Side-chain swaps in a minibinder against a DUF4878 domain-containing protein

The target was a DUF4878 domain-containing protein from Solirubrobacterales.

Target sequence: MTVRTRRLAALLAALSAFAAGCGGESDTDLVRDTVRSYGEASAKKDYQRICDDLVAKELLRSVEAVGLPCELAFKRGLQEVKNPRVEVGEVTVNKSKALVQVRSSAEGQPDSQDTLELTLEGGEWRISSLAKAQPQPPQPAAP

Starting binder sequence: MKEEKEEKIFKKFFKKMKKFFNKKYGFNFPPDIDDKEFLKILAKHFGPTLYFLKLLQEFKKLLK

All structures and effects described here were computed by a predictive model rather than measured, and real binding may differ.

In the Lys44→Asp mutant, the binder's predicted hold on the target was about the same as that of its parent, the starting design. Lys44, in helix 2, had only grazed target Gln109 and Pro110, whereas the shorter aspartate formed a hydrogen bond with Gln109. Binder His45 meanwhile lost its hydrogen bond to the backbone of target Gln136, which may have offset the gain. The swap was not kept.

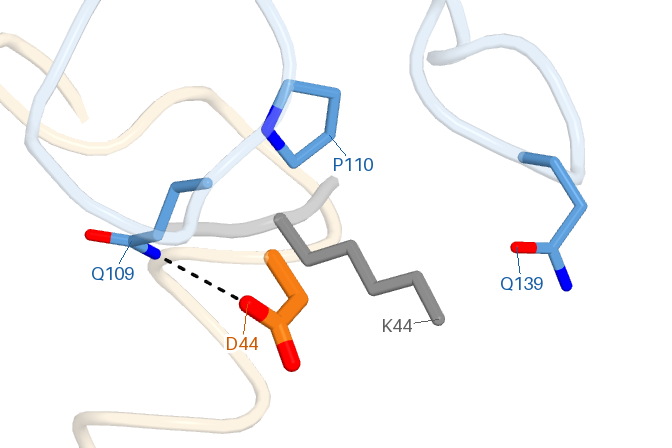
Lys44→Asp, with the old side chain in gray, the new one in orange, and target Gln109, Pro110 and Gln139 in blue. These views use one predicted model apiece and draw its polar contacts as dashes; the text follows the consensus of the predictions, so the two can differ.

Glu7→Pro with Lys54→Asp gave what was predicted to be a far poorer binder than the parent. Glu7 in helix 1 had formed a salt bridge with target Arg76, and Lys54 in helix 3 had rested against target Leu130 and Ala133. The mutant could not be placed reliably on the target and was discarded. Proline may have distorted the helix, or aspartate may have suited its nonpolar neighbors poorly, but the effects could not be separated.

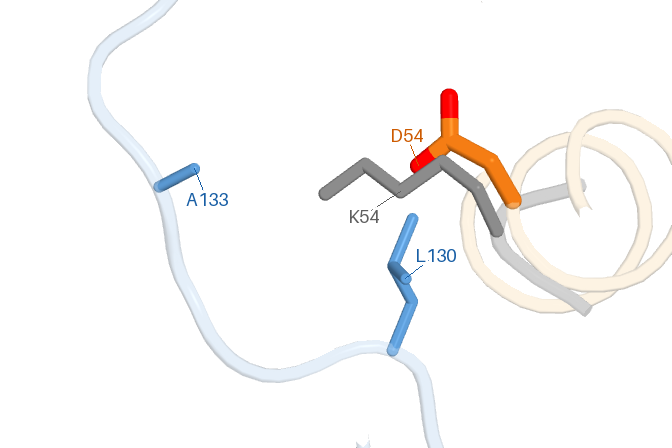
Lys54→Asp beside target Leu130 and Ala133.

Lys40→Arg left the binder sticking about as tightly as before in the model. The lysine, in helix 2, had lain at the edge of target Gln109, while arginine formed a salt bridge with target Glu80. Exposed salt bridges often add little because water competes for both charges, which may explain the lack of benefit. The starting design remained the parent.

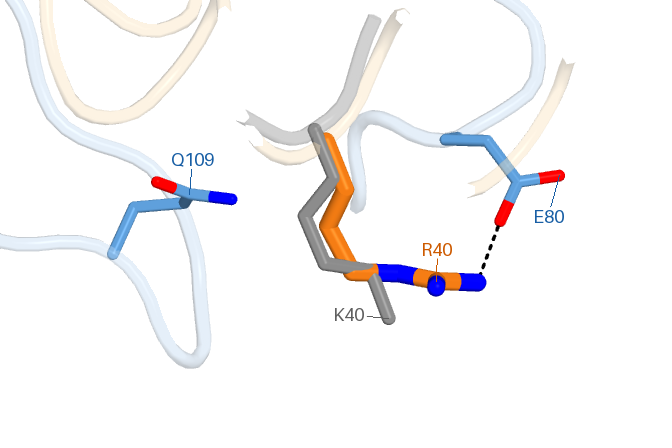
Lys40→Arg with target Glu80 and Gln109.

Once Ile9→Leu was made, the modelled interaction was essentially preserved. Both isomers, at this position in helix 1, lay against target Gly67 and Leu68, suggesting that this loop accepted either nonpolar shape. Binder Tyr25 lost its contact with target Pro135, and binder His45 its hydrogen bond to target Gln136, at no evident cost. The swap was set aside.

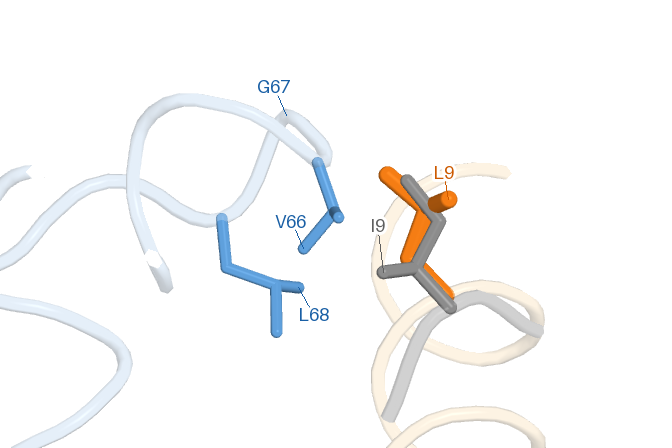
Ile9→Leu next to target Val66, Gly67 and Leu68.

The combination of Leu39→Asn, Lys40→Arg and Leu53→Ile brought a predicted gain in affinity. In helix 2, Asn39 traded the leucine's contact with target Gly77 for a hydrogen bond to the backbone of target Arg76, while Arg40 only brushed target Gln109. In helix 3, Ile53 retained target Tyr38, Val55 and Phe74 and also reached Ile127 and Ser129, so its branched shape may have filled this largely hydrophobic pocket better. Since Arg40 alone had been neutral, the other swaps were the likelier contributors, although neither was isolated. This mutant became the parent.

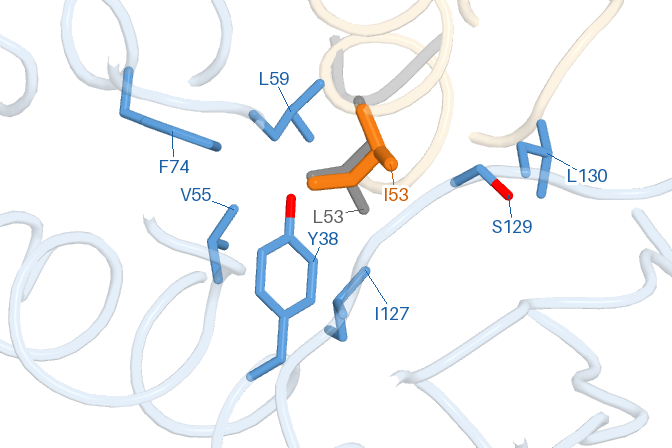
Leu53→Ile among target Tyr38, Val55, Phe74, Ile127 and Ser129.

With Glu6→Leu and Lys60→His, the binder was computed to bind more strongly than the parent. Glu6 in helix 1 had lain against target Pro69 and Leu72, and leucine made only light contact with that patch. In helix 3, His60 gave up the lysine's salt bridge to target Glu58 but stayed against Glu58, Leu59 and Ser62, adding a hydrogen bond to the serine. Either this bond or the removal of a charge from a nonpolar surface could have helped. Both swaps were carried forward.

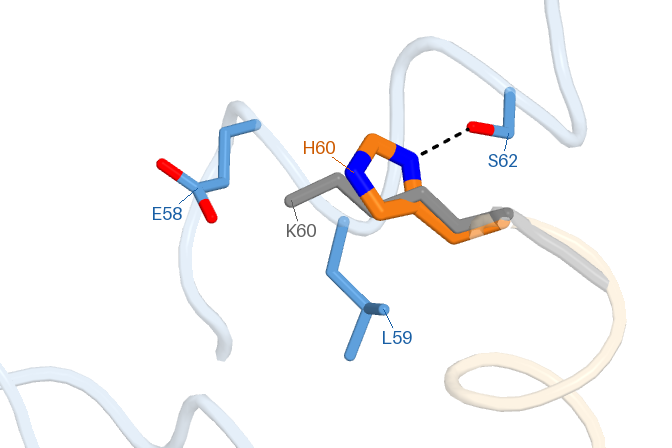
Lys60→His with target Glu58, Leu59 and Ser62.

When Lys44→Asp was made in this new parent, the binder's predicted grip on the target was stronger. Aspartate again replaced the lysine's glancing contacts with a hydrogen bond to target Gln109, and this time it also settled against Pro110. Binder Thr49 gained packing with target Tyr38 and Leu78. As the same swap had earlier been neutral, its value apparently depended on the surrounding binder sequence. Asp44 was retained.

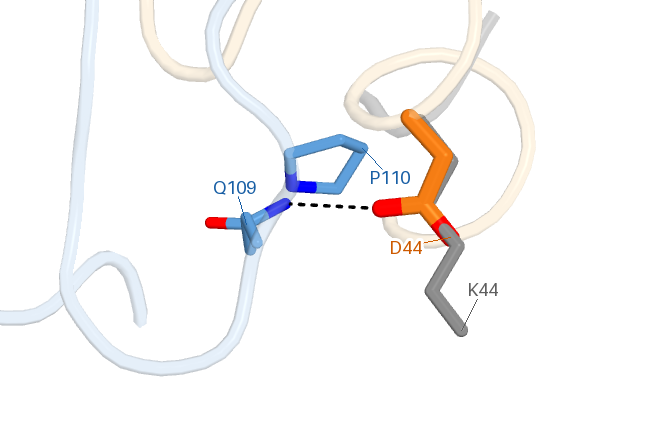
Lys44→Asp beside target Gln109 and Pro110.

Leu6→Asp with Lys54→Leu was expected to yield a poorer binder than the parent. Leu6, which in this parent rested on target Pro69, gave way to an aspartate against target Leu72, while Leu54 kept the lysine's contact with target Leu130. A carboxylate beside a hydrophobic side chain was a plausible cause, though this pair alone could not establish it. The mutant was dropped.

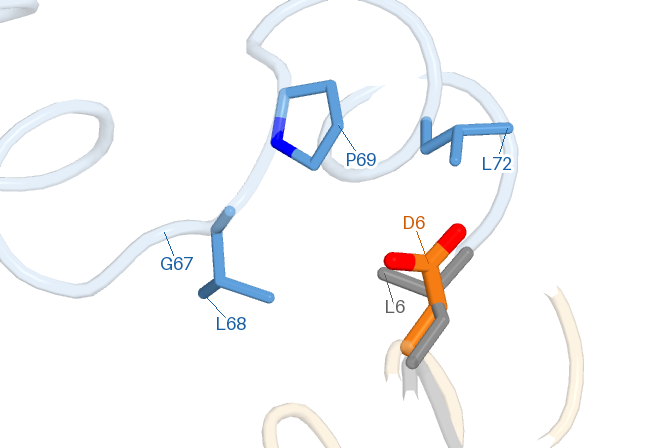
Leu6→Asp with target Gly67, Leu68, Pro69 and Leu72.

Together, Phe10→Ala, Ile53→Leu and Leu63→His made the binder stick less tightly in the model. The Phe10 ring in helix 1 had covered target Leu68, Leu72, Ala73 and Arg76, whereas alanine scarcely reached Leu68. Leu53 kept target Tyr38 and Ile127 but lost Val55, Phe74 and Ser129, and His63, near the end of helix 3, drew back from target Ser62. Packing thinned at every altered site, so any of them could have contributed. The parent was unchanged.

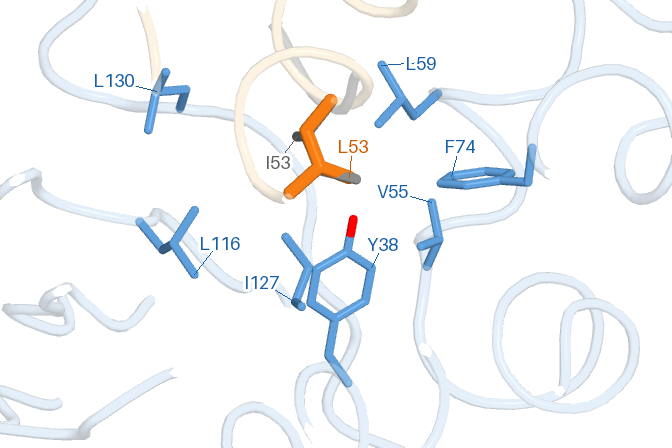
Ile53→Leu among target Tyr38, Val55, Phe74 and Ile127.

Once Leu6→Asp was made on its own, the predicted interaction was undermined. The side chain again shifted from target Pro69 to Leu72, and binder Phe46 lost contact with target Leu130, although binder Asn39 regained its hydrogen bond to target Arg76. Aspartate here was thus sufficient for a loss, probably because a charged group sheds water at a cost that a nonpolar patch cannot repay. Leu6 stayed.

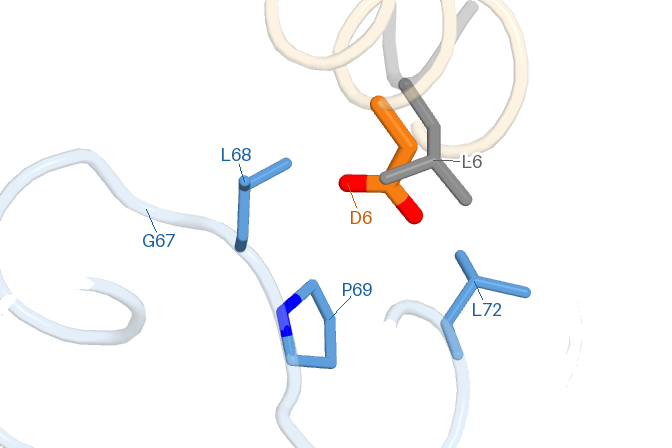
Leu6→Asp near target Pro69 and Leu72.

Pairing Leu6→Asp with Leu50→Thr led to a predicted loss of affinity. Asp6 moved from target Pro69 to Leu72 as before. Leu50, at the start of helix 3, had sat among target Tyr38, Val102, Leu116 and Leu130, and the smaller, more polar threonine kept only Leu116 and Leu130. That looked like a poorer fit, but Asp6 could have accounted for the loss by itself. Neither swap was kept.

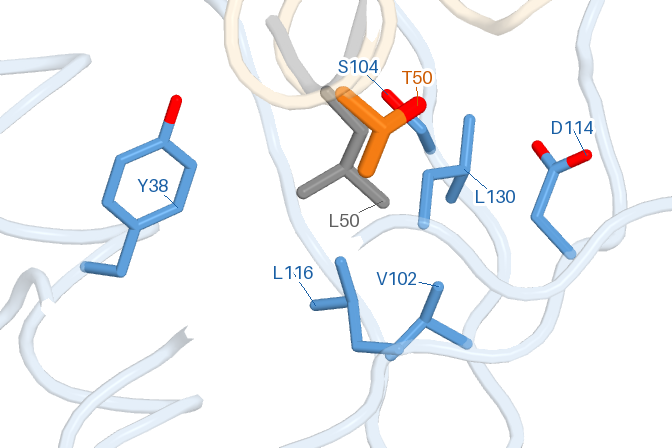
Leu50→Thr with target Tyr38, Val102, Leu116 and Leu130.

In the mutant carrying Lys18→Tyr and Thr49→Leu, the computed hold on the target was essentially unchanged. Position 18 in helix 1 made no lasting contact with either side chain. In the loop before helix 3, Leu49 preserved the backbone hydrogen bond to target Tyr38 and the contacts with Ser42 and Pro84, but no longer nestled against Tyr38 or Leu78. A bond made through the backbone may explain the tolerance for a different side chain. The parent was retained.

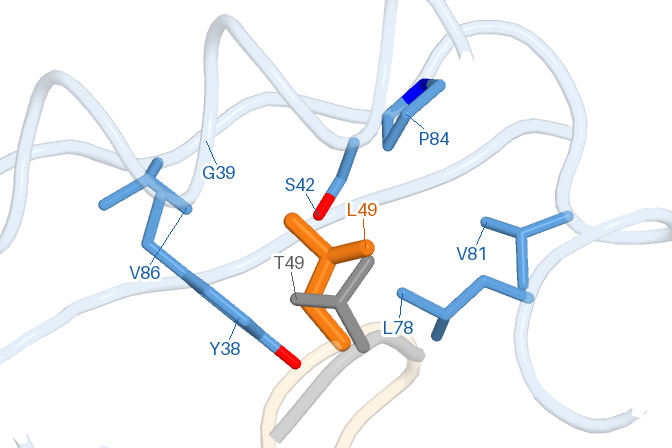
Thr49→Leu among target Tyr38, Ser42, Leu78 and Pro84.

Leu6→Asp, Thr49→Leu and Leu50→Thr together produced a binder predicted to be poorer than the parent. Asp6 again lay on target Leu72 instead of Pro69. Leu49 kept its backbone bond to target Tyr38 and rested on Pro84 and Val86, while Thr50 lost target Tyr38 and Val102 but formed a hydrogen bond with Asp114. This new polar contact was evidently not enough to rescue a design bearing Asp6, and the mutant was discarded.

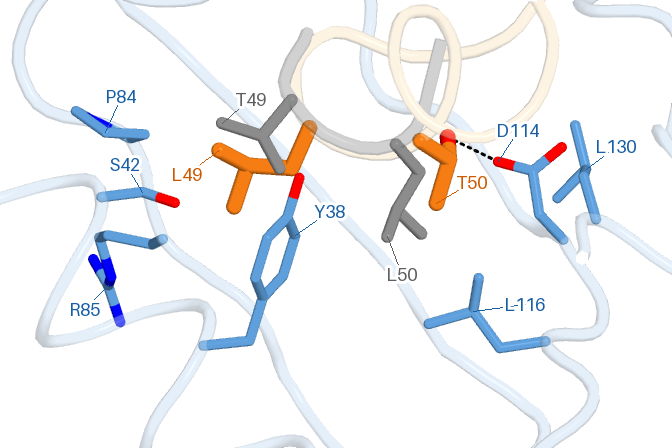
Thr49→Leu and Leu50→Thr with target Tyr38, Pro84, Asp114, Leu116 and Leu130.

His45→Glu was expected to leave the binder sticking much as before. The histidine, in helix 2, had leaned on target Pro137, whereas the glutamate residue made a hydrogen bond through its backbone to target Lys132. One modest contact with this stretch of the target seemed to substitute for another, and the swap was not adopted.

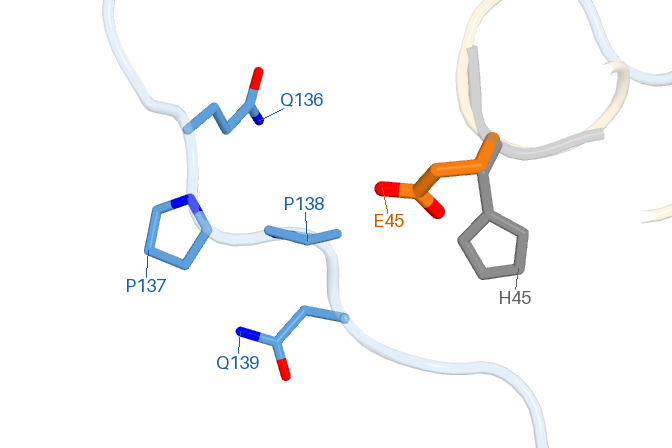
His45→Glu beside target Gln136, Pro137, Pro138 and Gln139.

After Leu56→Val, Gln57→Arg and Phe59→Leu were made in helix 3, the modelled interaction was severely weakened. Leu56 had contacted target Val63 and Phe74, and Phe59 had covered target Ser62, Val63 and Val66. Gln57 had lain against target Ser129 and hydrogen-bonded to the Leu130 backbone. No dependable bound arrangement emerged for the mutant, so its contacts could not explain the result. Smaller hydrophobic side chains and loss of the glutamine amide were both possible causes. None of the swaps was kept.

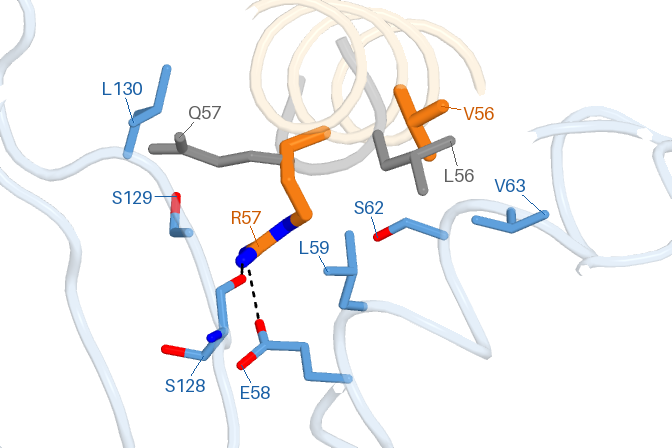
Gln57→Arg and Leu56→Val with target Leu59, Val63, Ser129 and Leu130.

Leu6→Asp combined with Phe14→Tyr lowered the predicted affinity. Asp6 left target Pro69 for Leu68 and Leu72, again a nonpolar setting, while Tyr14 in helix 1 lay against target Arg76 as the phenylalanine had. The outcome matched that of Asp6 alone, so the added hydroxyl could not be blamed and showed no clear benefit. The parent stood.

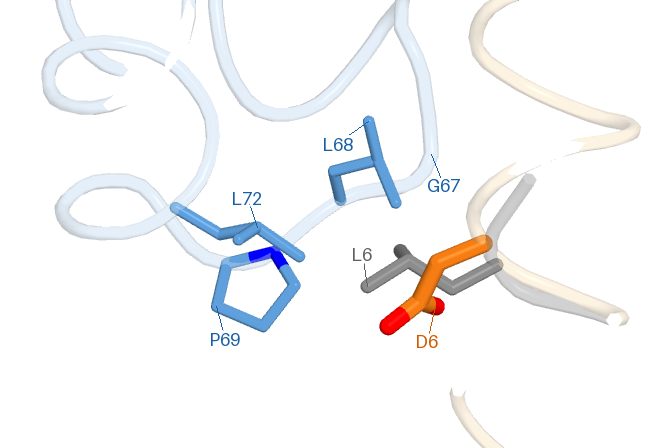
Leu6→Asp next to target Leu68, Pro69 and Leu72.

With Phe10→Leu and Asp35→Ser, the binder was computed to bind far more weakly than the parent. Leu10 held on to target Leu68 and Arg76 but lost Leu72 and Ala73, suggesting that a broad ring was needed to span this surface. Position 35 in helix 2 had no consistent target contact before or after. However, the earlier mutant containing Ala10 had suffered less, so lost packing did not fully explain the size of the drop, and an indirect effect of Ser35 remained possible. Both swaps were rejected.

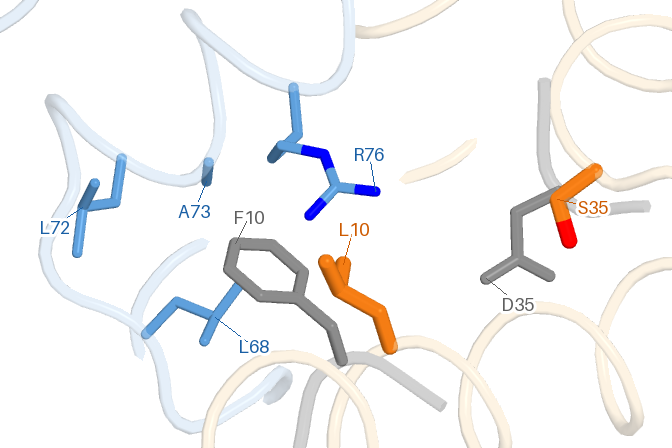
Phe10→Leu and Asp35→Ser, shown with target Leu68, Leu72, Ala73 and Arg76.

In the mutant with Ala43→Gly and Ile53→Gln, the predicted hold on the target was much weaker. Position 43 only skimmed target Gln109 in either form, although glycine could have loosened helix 2. Gln53 formed a hydrogen bond with target Tyr38 and touched Leu59, but gave up the isoleucine's packing against Tyr38, Val55, Phe74, Ile127 and Ser129. A polar amide in this hydrophobic pocket was probably costly, though its effect was not isolated. The mutant was not taken further.

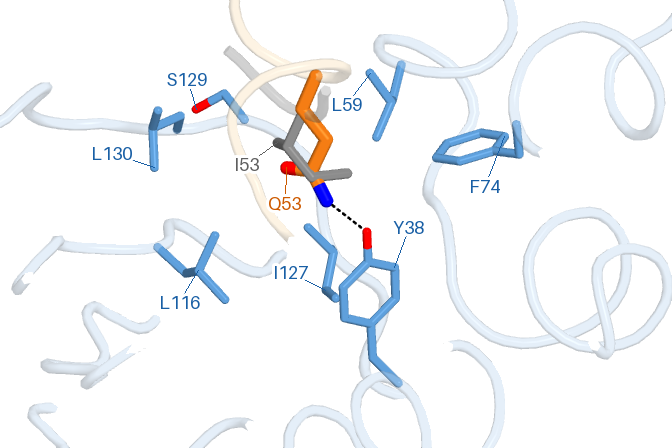
Ile53→Gln among target Tyr38, Leu59, Phe74, Ile127 and Ser129.

Ile9→Leu with Lys54→Leu gave what was predicted to be a better binder than the parent. Leu9 kept the isoleucine's contacts with target Gly67 and Leu68, while Leu54 retained target Leu130 and added Ala133, a pair suited to a nonpolar side chain. Binder Asn39 and His45 also recovered hydrogen bonds to the backbones of target Arg76 and Gln136, respectively. Leu9 alone had been neutral, which pointed toward Leu54, but that comparison involved a different parent. Both swaps were kept.

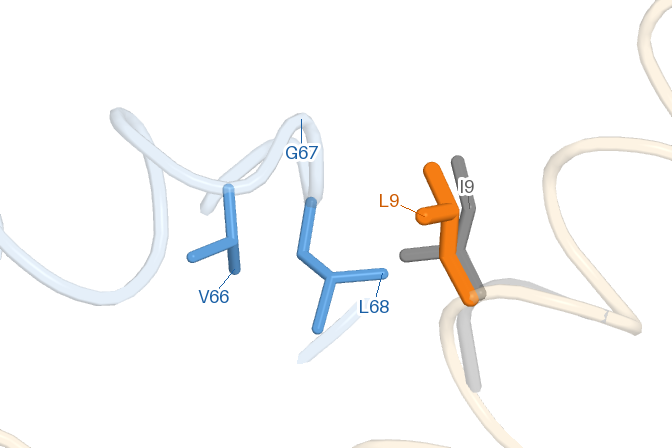
Ile9→Leu with target Val66, Gly67 and Leu68.

This last mutant was the best design overall, with a confidently modelled interface and far better predicted binding than the starting design. It carried Glu6→Leu, Ile9→Leu, Leu39→Asn, Lys40→Arg, Lys44→Asp, Leu53→Ile, Lys54→Leu and Lys60→His.

Final binder sequence: MKEEKLEKLFKKFFKKMKKFFNKKYGFNFPPDIDDKEFNRILADHFGPTLYFILLLQEFHKLLK

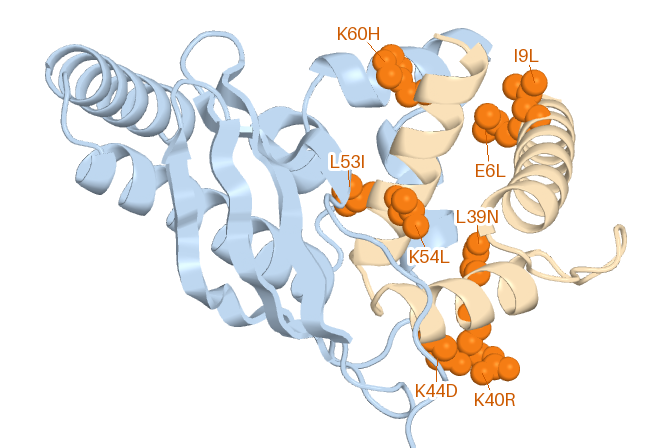
The final complex, with the target in pale blue, the binder in pale orange, and side chains that differ from the starting design as orange spheres.

Taken together, the predictions favored a binder whose helix 3 presented a hydrophobic face to target Tyr38, Val63, Phe74, Leu116, Ile127 and Leu130. Binder Leu50, Phe52, Ile53, Leu54, Leu56 and Phe59 formed that face, with isoleucine at position 53 in all the improved designs. On helix 1, they favored leucine over aspartate at position 6 and a large aromatic side chain at position 10, facing the target surface from Leu68 to Arg76, while position 9 accepted either leucine or isoleucine.

Around this core, the favored design placed polar groups where they had partners: binder Glu7 and Asn39 with target Arg76, binder Asp44 with target Gln109, binder Gln57 with the target Leu130 backbone, and binder His60 with target Ser62. Binder positions 18, 40, 45 and 49 tolerated the alternatives tried. The predictions argued most clearly against aspartate at position 6. On the less direct evidence of combined swaps, they also disfavored smaller side chains at positions 10, 56 and 59, arginine at 57, glutamine at 53, aspartate at 54, and proline or glycine at the helical positions tried.